The target was the thiamine biosynthesis protein ThiS from Cellulophaga.

Target sequence: MISIVVNEKRMGIEENSNVIHLLNHLKATQDGIAVAINSMVISKDFWKYEILFENDVVLIIKATQGG

Starting nanobody, numbered sequentially along the chain: QVQLVESGGGLVQAGGSLRLSCAASGRTFSDYNMGWFRQAQGKEREFVATILAPSLTTYYTNSVKGRFTISRDDATNTVYLQMNSLKPEDTAIYYCAAWDVDAIPSDDDDDDGYYWGQGTQVTVSS

The predicted pose of the binder on its target:
């Protein structure tokens, strides 16, 4: 378990989790959102490669108006 | 509930400045994260800047860092986007958004706690 901050709330997640794992854990949509880690926006093509580490600061926000 | 009205858009030459305003009504403004998004013709809407509640932490997309500043004025229930050193690629419809501090966009929800304004056009000519 590592501890990260998501939308300013601290949470735990399994070690070696990537952005896709985090979004699934949160039951977040993967369409029409923006994800930033430590003030860097991570494009959707790289979410599966982006491993989360202890104390990473993650922002998940809506980017497009969903249907 | 929350209503958002954007203003301040217009036509400006490259290198110029504009200040966008988003007046919010309804609930206490301090309980909402606020942000600016933009959509250029033929592209998906993209994140520009946000100011989080209650921390007042700001985030910017990389292409606007150092040029755009988001701020809020609790006395007038308004969030601002100061846009300096404008470039033609900043041309877009700019949307104000507000969402609850706890909101995580979800596949299951028709309404995930985000409120959107109708947008204001910003056009930057070369």
């Amino acid at each position: 378990m590592i501890s990260i901050v998501v939308n300013e709330k601290r949470m735990g997640i399994e070690e070696n989790s990537n952005v896709i794992h985090l979004l699934n854990h949160l039951k977040a949509t993967q369409d029409g959102i923006a994800v930033a880690i430590n003030s860097m926006v991570i494009s959707k093509d790289f979410w599966k490669y982006e491993i989360l580490f202890e104390n990473d600061v993650v922002l998940i926000i809506k980017a497009t108006q969903g249907g | 509930q929350v209503q958002l009205v954007e203003s301040g858009g217009g036509l400006v030459q490259a290198g110029g400045s504009l200040r966008l305003s988003c007046a919010a009504s309804g609930r206490t403004f301090s309980d909402y994260n606020m942000g600016w998004f933009r959509q250029a013709q033929g592209k998906e809407r993209e994140f520009v800047a946000t100011i989080l509640a209650p921390s007042l932490t700001t985030y910017y997309t990389n292409s606007v860092k150092g040029r755009f500043t988001i701020s809020r004025d609790d006395a007038t229930n308004t969030v601002y986007l100061q846009m300096n050193s404008l470039k033609p690629e900043d041309t877009a419809i700019y949307y104000c958004a507000a969402w609850d501090v706890d909101a995580i966009p979800s596949d299951d929800d028709d309404d995930d706690g985000y409120y959107w304004g109708q947008g204001t056009q910003v056009t930057v000519s070369s």

All structures and binding outcomes here were predicted from modeled interfaces, and none was measured.

The first mutant carried p.Tyr59Val in CDR2, where the tyrosine had rested against the target's Ser39 and Leu59. Predicted binding was stronger than for the starting design, and this mutant became the parent. Valine kept only the Ser39 contact. Elsewhere, the binder's Pro105 reached target Ile60, while its Leu52 and Ser55 let go of target Glu8 and its Phe37 left target Lys62. A compact nonpolar side chain may have let the nanobody settle into a better position.

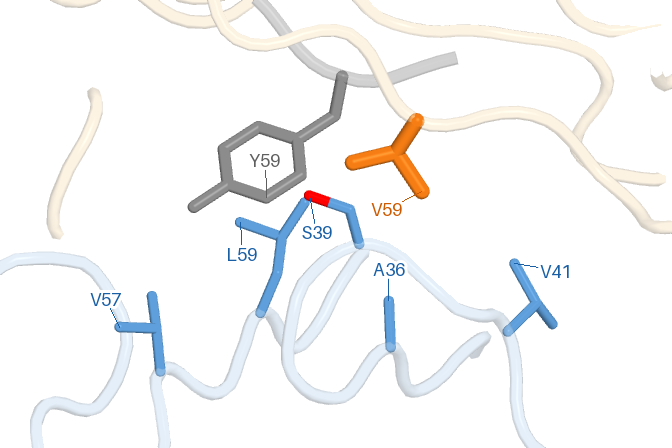
The p.Tyr59Val site with target Ala36, Ser39, Val41, Val57 and Leu59, showing the old side chain in gray, the new one in orange and target residues in blue. In every panel, a dashed line is a polar contact in that particular model; the text counts only contacts that most of the models share.

In CDR3, p.Ala103Ile replaced an alanine whose backbone was hydrogen-bonded to target Asn7. The mutant scored about level with the parent and was not kept. The bond survived, and the binder's Val59 and Pro105 added contacts with target Leu59 and Ile61, respectively. Since position 103 bonded through its main chain, the larger side chain probably had little to offer.

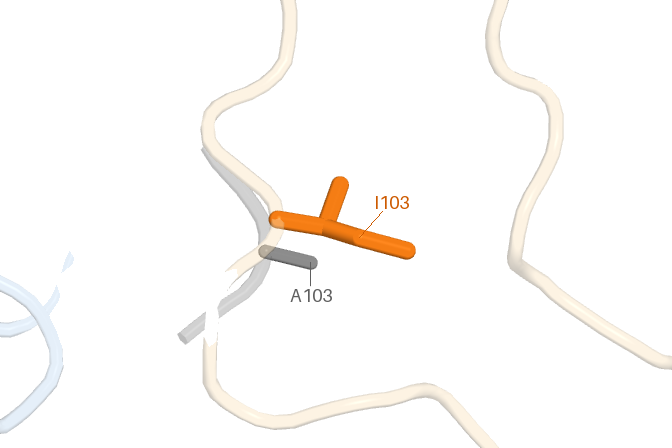
The p.Ala103Ile site, with no target residue near enough to be drawn.

The replacement p.Tyr114Phe removed the hydroxyl from a CDR3 tyrosine that lay against target Lys62 and hydrogen-bonded to its backbone. This mutant came out behind in the prediction. The ring still met Lys62, but the hydrogen bond was gone, as was the salt bridge from the binder's Asp112 to that lysine. Added contacts from framework Phe37 and Arg45 did not compensate, suggesting that the hydroxyl helped anchor the loop.

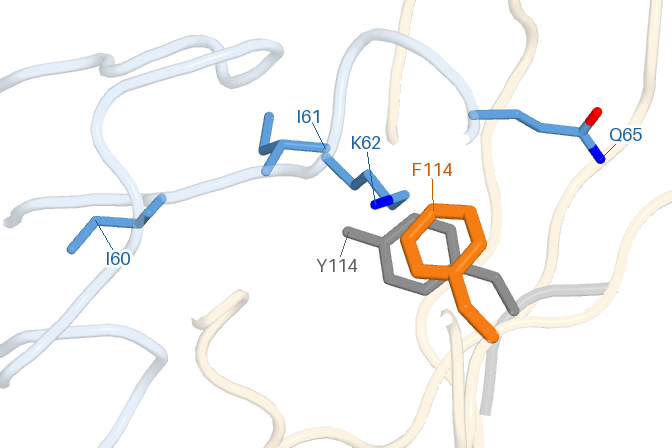
The p.Tyr114Phe site with target Ile60, Ile61, Lys62 and Gln65.

With p.Asp110Ser, CDR3 lost an acidic residue that had no steady contact with the target. The prediction was essentially unchanged, and the parent stayed. Serine found no lasting partner either, so this particular charge seemed dispensable.

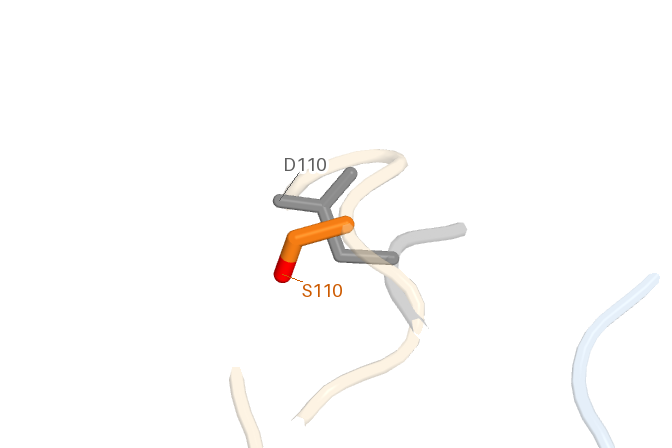
The p.Asp110Ser site, with no target residue within drawing range.

Next, p.Val59Ser exchanged the CDR2 valine touching target Ser39 for a small polar residue. Predicted binding was far weaker than the parent's. The mutant could not be placed reliably on the target, so its contacts were unknown. Taken with the tyrosine result, this suggested that the position needed some nonpolar bulk, with valine fitting better than a large ring.

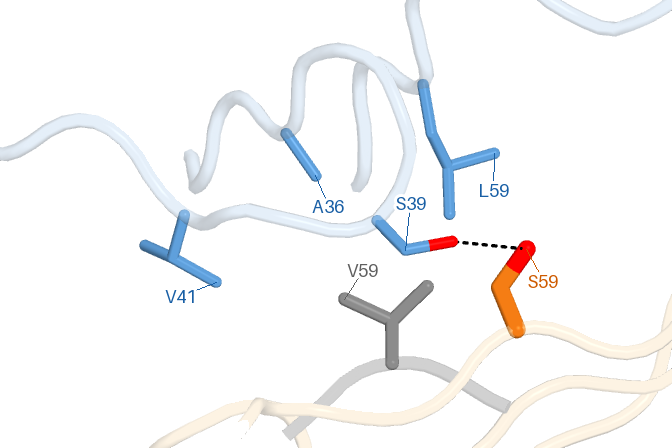
The p.Val59Ser site with target Ala36, Ser39, Val41 and Leu59.

The mutant p.Val101Gly removed a CDR3 side chain that had leaned on target Glu8. It scored above the parent in the prediction and took its place, carrying p.Tyr59Val along. Glycine only grazed target Asn7 and Glu8, while framework Phe37 regained its contact with target Lys62. Glycine permits backbone angles that other residues disfavor, so it may have eased the loop's turn or relieved crowding beside the glutamate.

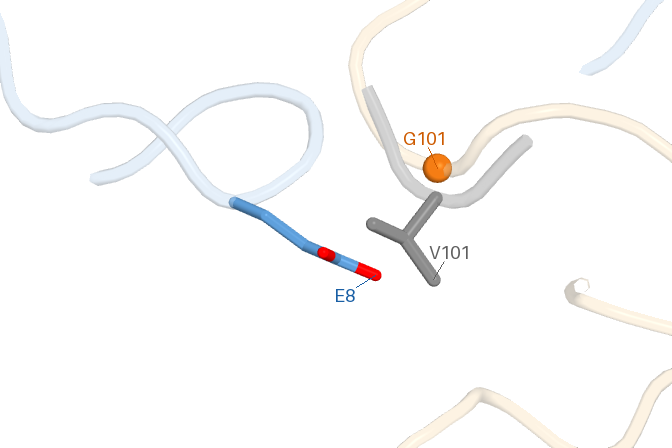
The p.Val101Gly site with target Glu8.

In this parent, the binder's Tyr114 touched target Ile61 and Lys62 and still bonded to the Lys62 backbone; p.Tyr114Ser shortened it while retaining a hydroxyl. The mutant fell behind in the prediction. Serine merely brushed target Gly66, and a new hydrogen bond from the binder's Asn62 to the backbone of target Val41 did not make up the loss. The hydroxyl apparently needed the ring to carry it to its partner.

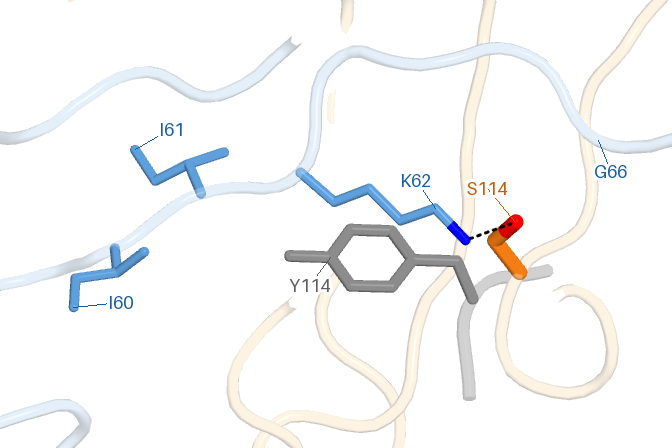
The p.Tyr114Ser site with target Ile60, Ile61, Lys62 and Gly66.

The replacement p.Ser106Val altered a CDR3 serine in faint contact with target Lys27 and Thr29. Predicted binding was much the same, and the parent was retained. Valine lightly touched those residues and Ala28, while the binder's Asp112 stopped packing against target Lys62. This edge of the interface seemed to accept a branched nonpolar group without rewarding it.

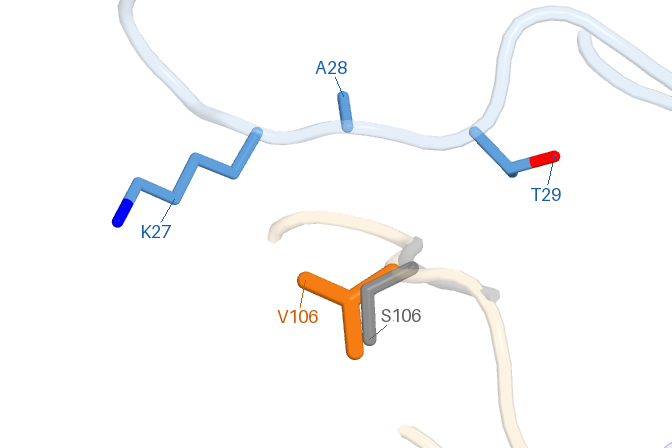
The p.Ser106Val site with target Lys27, Ala28 and Thr29.

One position along, p.Asp107Glu lengthened an aspartate that both rested on and hydrogen-bonded to target Thr29. The mutant drew level with the parent in the prediction and was set aside. Glutamate kept the packing but lost the hydrogen bond, which implied that this bond contributed little on its own.

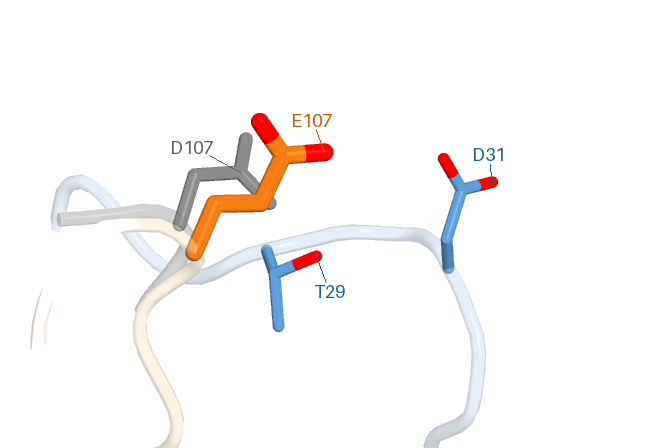
The p.Asp107Glu site with target Thr29 and Asp31.

In p.Ser106Ala, the serine skimming target Lys27 and Thr29 lost its hydroxyl. There was no appreciable change in predicted binding, so the parent stood. Alanine made the same marginal contacts. As with valine, the serine hydroxyl appeared unnecessary.

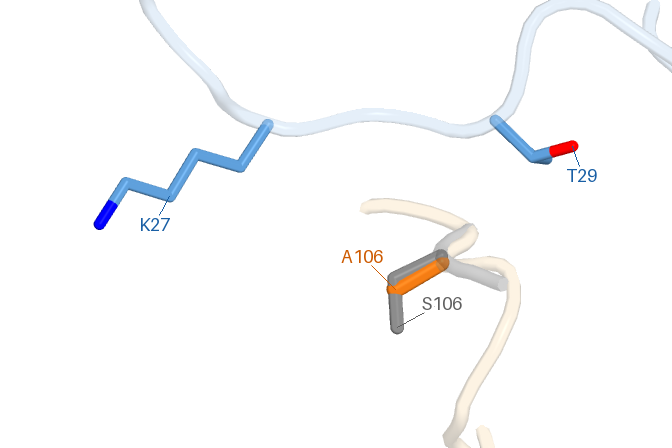
The p.Ser106Ala site with target Lys27 and Thr29.

The mutant p.Pro105Ile replaced a CDR3 proline that nestled against target Ile33, Ile60 and Lys62 and shared a backbone-to-backbone hydrogen bond with Thr29. Its predicted binding was weaker. Isoleucine kept only the Ile60 contact. Nearby, the binder's Ala103 lost its bond to target Asn7, and its Ile104 came away from target Leu26 and Ala28. Proline's ring restricts the backbone, and it probably held this whole stretch in a shape that hydrophobicity alone could not maintain.

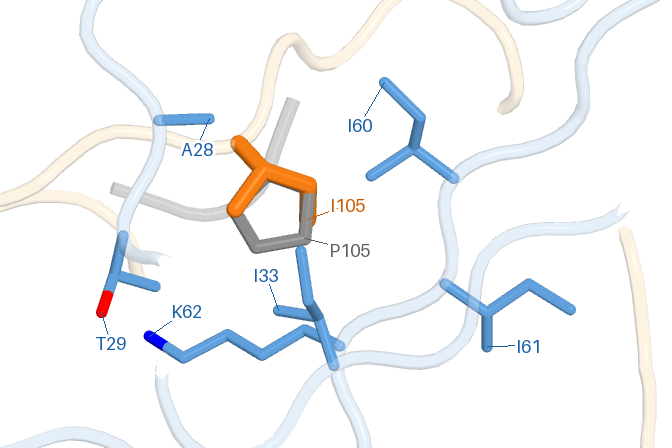
The p.Pro105Ile site with target Ala28, Thr29, Ile33, Ile60, Ile61 and Lys62.

With p.Gly101Ser, a small side chain was added to the CDR3 glycine that grazed target Asn7 and Glu8. The mutant scored below the parent in the prediction. Serine touched those residues just as lightly, but the binder's Asp102 left target Lys9, its Ala103 lost the bond to target Asn7, and its Ile104 left target Leu26. Since both valine and serine trailed glycine, backbone freedom or lack of room seemed likelier explanations than polarity.

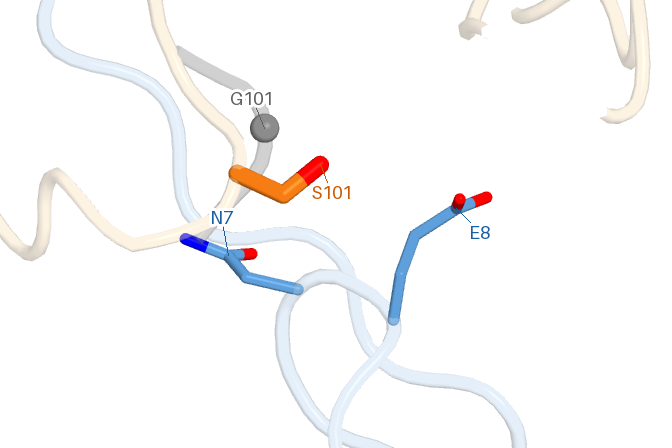
The p.Gly101Ser site with target Asn7 and Glu8.

The replacement p.Asp100Glu added a methylene to a CDR3 aspartate with no persistent target contact. This mutant came out ahead in the prediction and became the parent, retaining p.Tyr59Val and p.Val101Gly. Glutamate made no steady contact either. Framework Arg45, however, gained a hydrogen bond to the backbone of target Ala63, while the binder's Ile104 and Asp112 lost packing against target Leu26 and Lys62, respectively. The benefit was presumably indirect, and the contacts did not show how it arose.

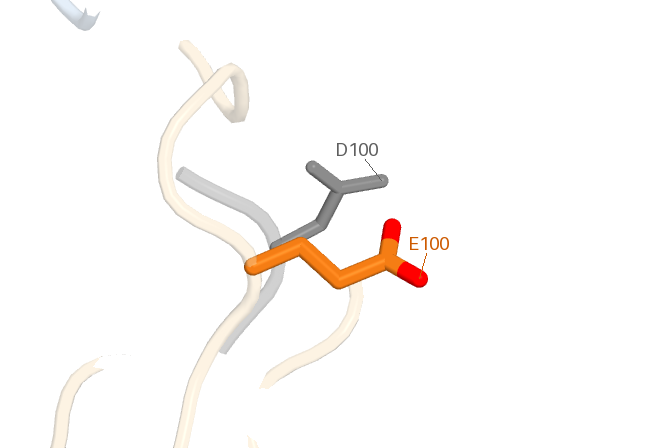
The p.Asp100Glu site, with no target residue close enough to appear.

On this background, p.Tyr114Glu put a negative charge in place of the tyrosine that packed against target Lys62 and bonded to its backbone. Predicted binding was much weaker. Glutamate touched the lysine and formed a salt bridge with it, but the backbone bond disappeared, and the binder's Arg45 lost its hold on target Ala63's backbone and on Gln65. Contacts regained by the binder's Ser55, Val59 and Lys65 did not offset this. Pairing charges was apparently no substitute for the tyrosine's ring and hydroxyl.

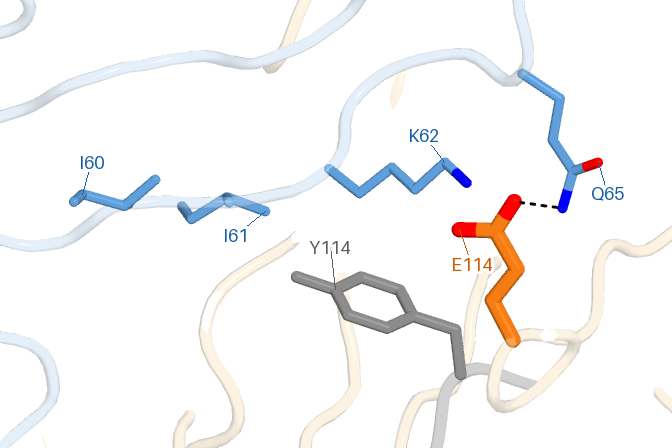
The p.Tyr114Glu site with target Ile60, Ile61, Lys62 and Gln65.

In CDR2, p.Thr50Met replaced a threonine that scarcely reached target Ile61. The mutant scored far below the parent in the prediction. Methionine packed against target Leu59 and Ile61, but the binder's Arg45 lost its bond to target Ala63. Although its chemistry matched this nonpolar strand, the longer side chain may have wedged the partners out of their preferred alignment.

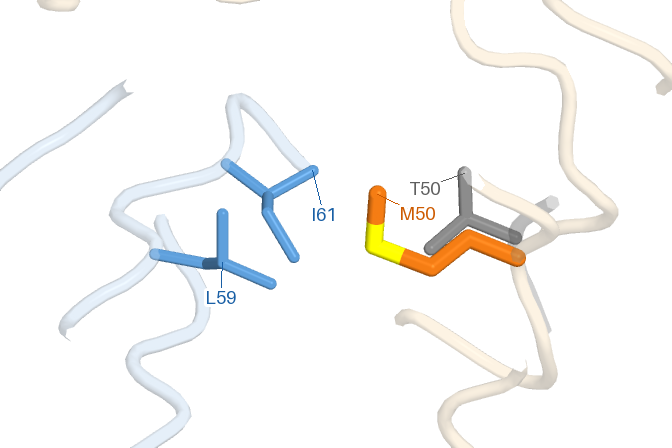
The p.Thr50Met site with target Leu59 and Ile61.

The replacement p.Pro105Ile was then made in the parent carrying Glu100, where the proline still bonded to target Thr29 and met Ile33, Ile60 and Lys62. It came out far behind in the prediction. Isoleucine touched Ile60 and Lys62 but lost Ile33 and the Thr29 bond. The binder's Ile104 again left target Ala28, and its Arg45 lost the bond to target Ala63. Both backgrounds thus pointed to a role for proline in shaping the loop.

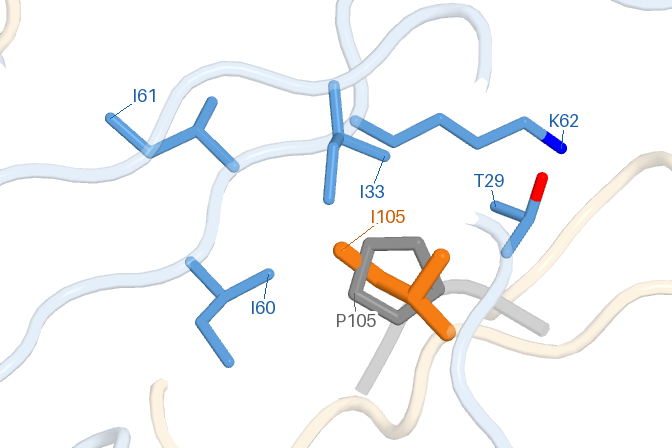
The p.Pro105Ile site with target Thr29, Ile33, Ile60, Ile61 and Lys62.

The same parent received p.Tyr114Phe, at the tyrosine lying along target Lys62 and bonded to its backbone. Predicted binding weakened sharply. Phenylalanine kept the packing without the bond, and the binder's Arg45 lost both its bond to target Ala63 and its contact with Gln65, although its Asp102 gained a salt bridge to target Lys9. Together with serine and glutamate, this suggested that the position needed ring and hydroxyl together.

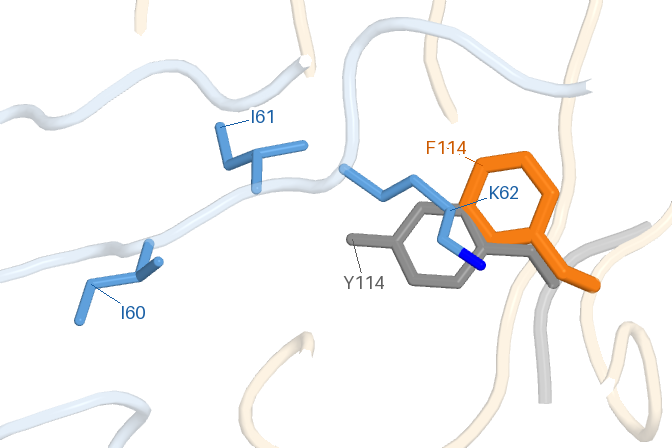
The p.Tyr114Phe site with target Ile60, Ile61 and Lys62.

The mutant p.Ser106Gly stripped the side chain from the CDR3 serine that brushed target Lys27 and Thr29. It scored below the parent in the prediction. Glycine lightly touched Lys27, Ala28 and Thr29, while hydrogen bonds from the binder's Asp107 to target Thr29 and from its Arg45 to target Ala63 were lost. Alanine and valine had been tolerated, though in an earlier parent, so extra flexibility beside Pro105 was a plausible cause.

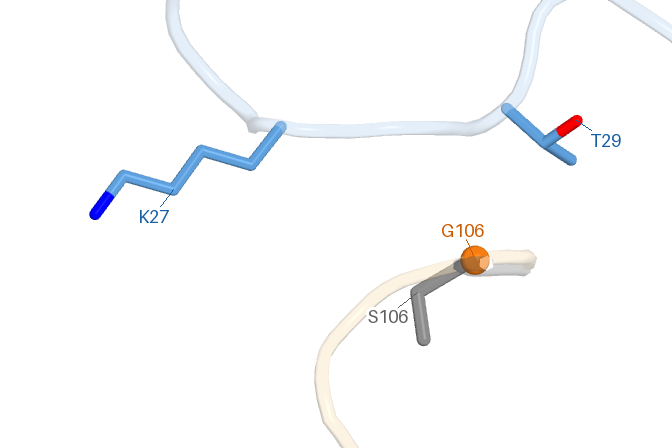
The p.Ser106Gly site with target Lys27 and Thr29.

The best design overall combined p.Tyr59Val, p.Val101Gly and p.Asp100Glu. Its predicted binding was far stronger than that of the starting nanobody, and its interface was modeled with moderate confidence.

Final sequence: QVQLVESGGGLVQAGGSLRLSCAASGRTFSDYNMGWFRQAQGKEREFVATILAPSLTTVYTNSVKGRFTISRDDATNTVYLQMNSLKPEDTAIYYCAAWEGDAIPSDDDDDDGYYWGQGTQVTVSS

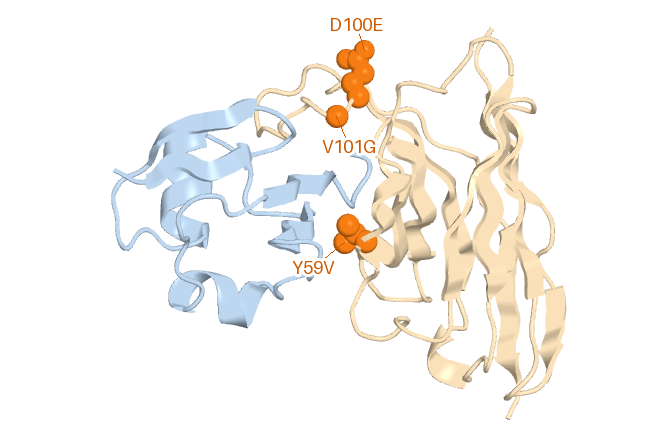
The whole final complex, with the target in pale blue, the binder in pale orange and the side chains that differ from the start as orange spheres.

The predictions favored a binder that covered the target's Leu59 to Lys62 strand with nonpolar groups and hydrogen-bonded to the backbone around it. The binder's Phe37, Phe47 and Trp99 met target Ile61, and its Leu52 met target Leu59, though none of these was varied. Among the tested positions, the clearest preferences were for a rigid proline at 105, against target Thr29, Ile33 and Ile60, and for tyrosine at 114, bonding to the backbone of target Lys62. The binder's Asp112 paired with that lysine, and its Arg45 bonded to target Ala63.

The predictions also favored compact, nonpolar valine at binder position 59, glycine at 101 and glutamate at 100, with the latter two probably acting through loop shape. Binder positions 103, 106, 107 and 110 tolerated some change without gain. The choices to avoid were serine at 59 or 101, methionine at 50, isoleucine at 105, glycine at 106 and every substitute tried for Tyr114. An added salt bridge or extra packing did not improve predicted binding when it came at the expense of hydrogen bonds to the target's backbone.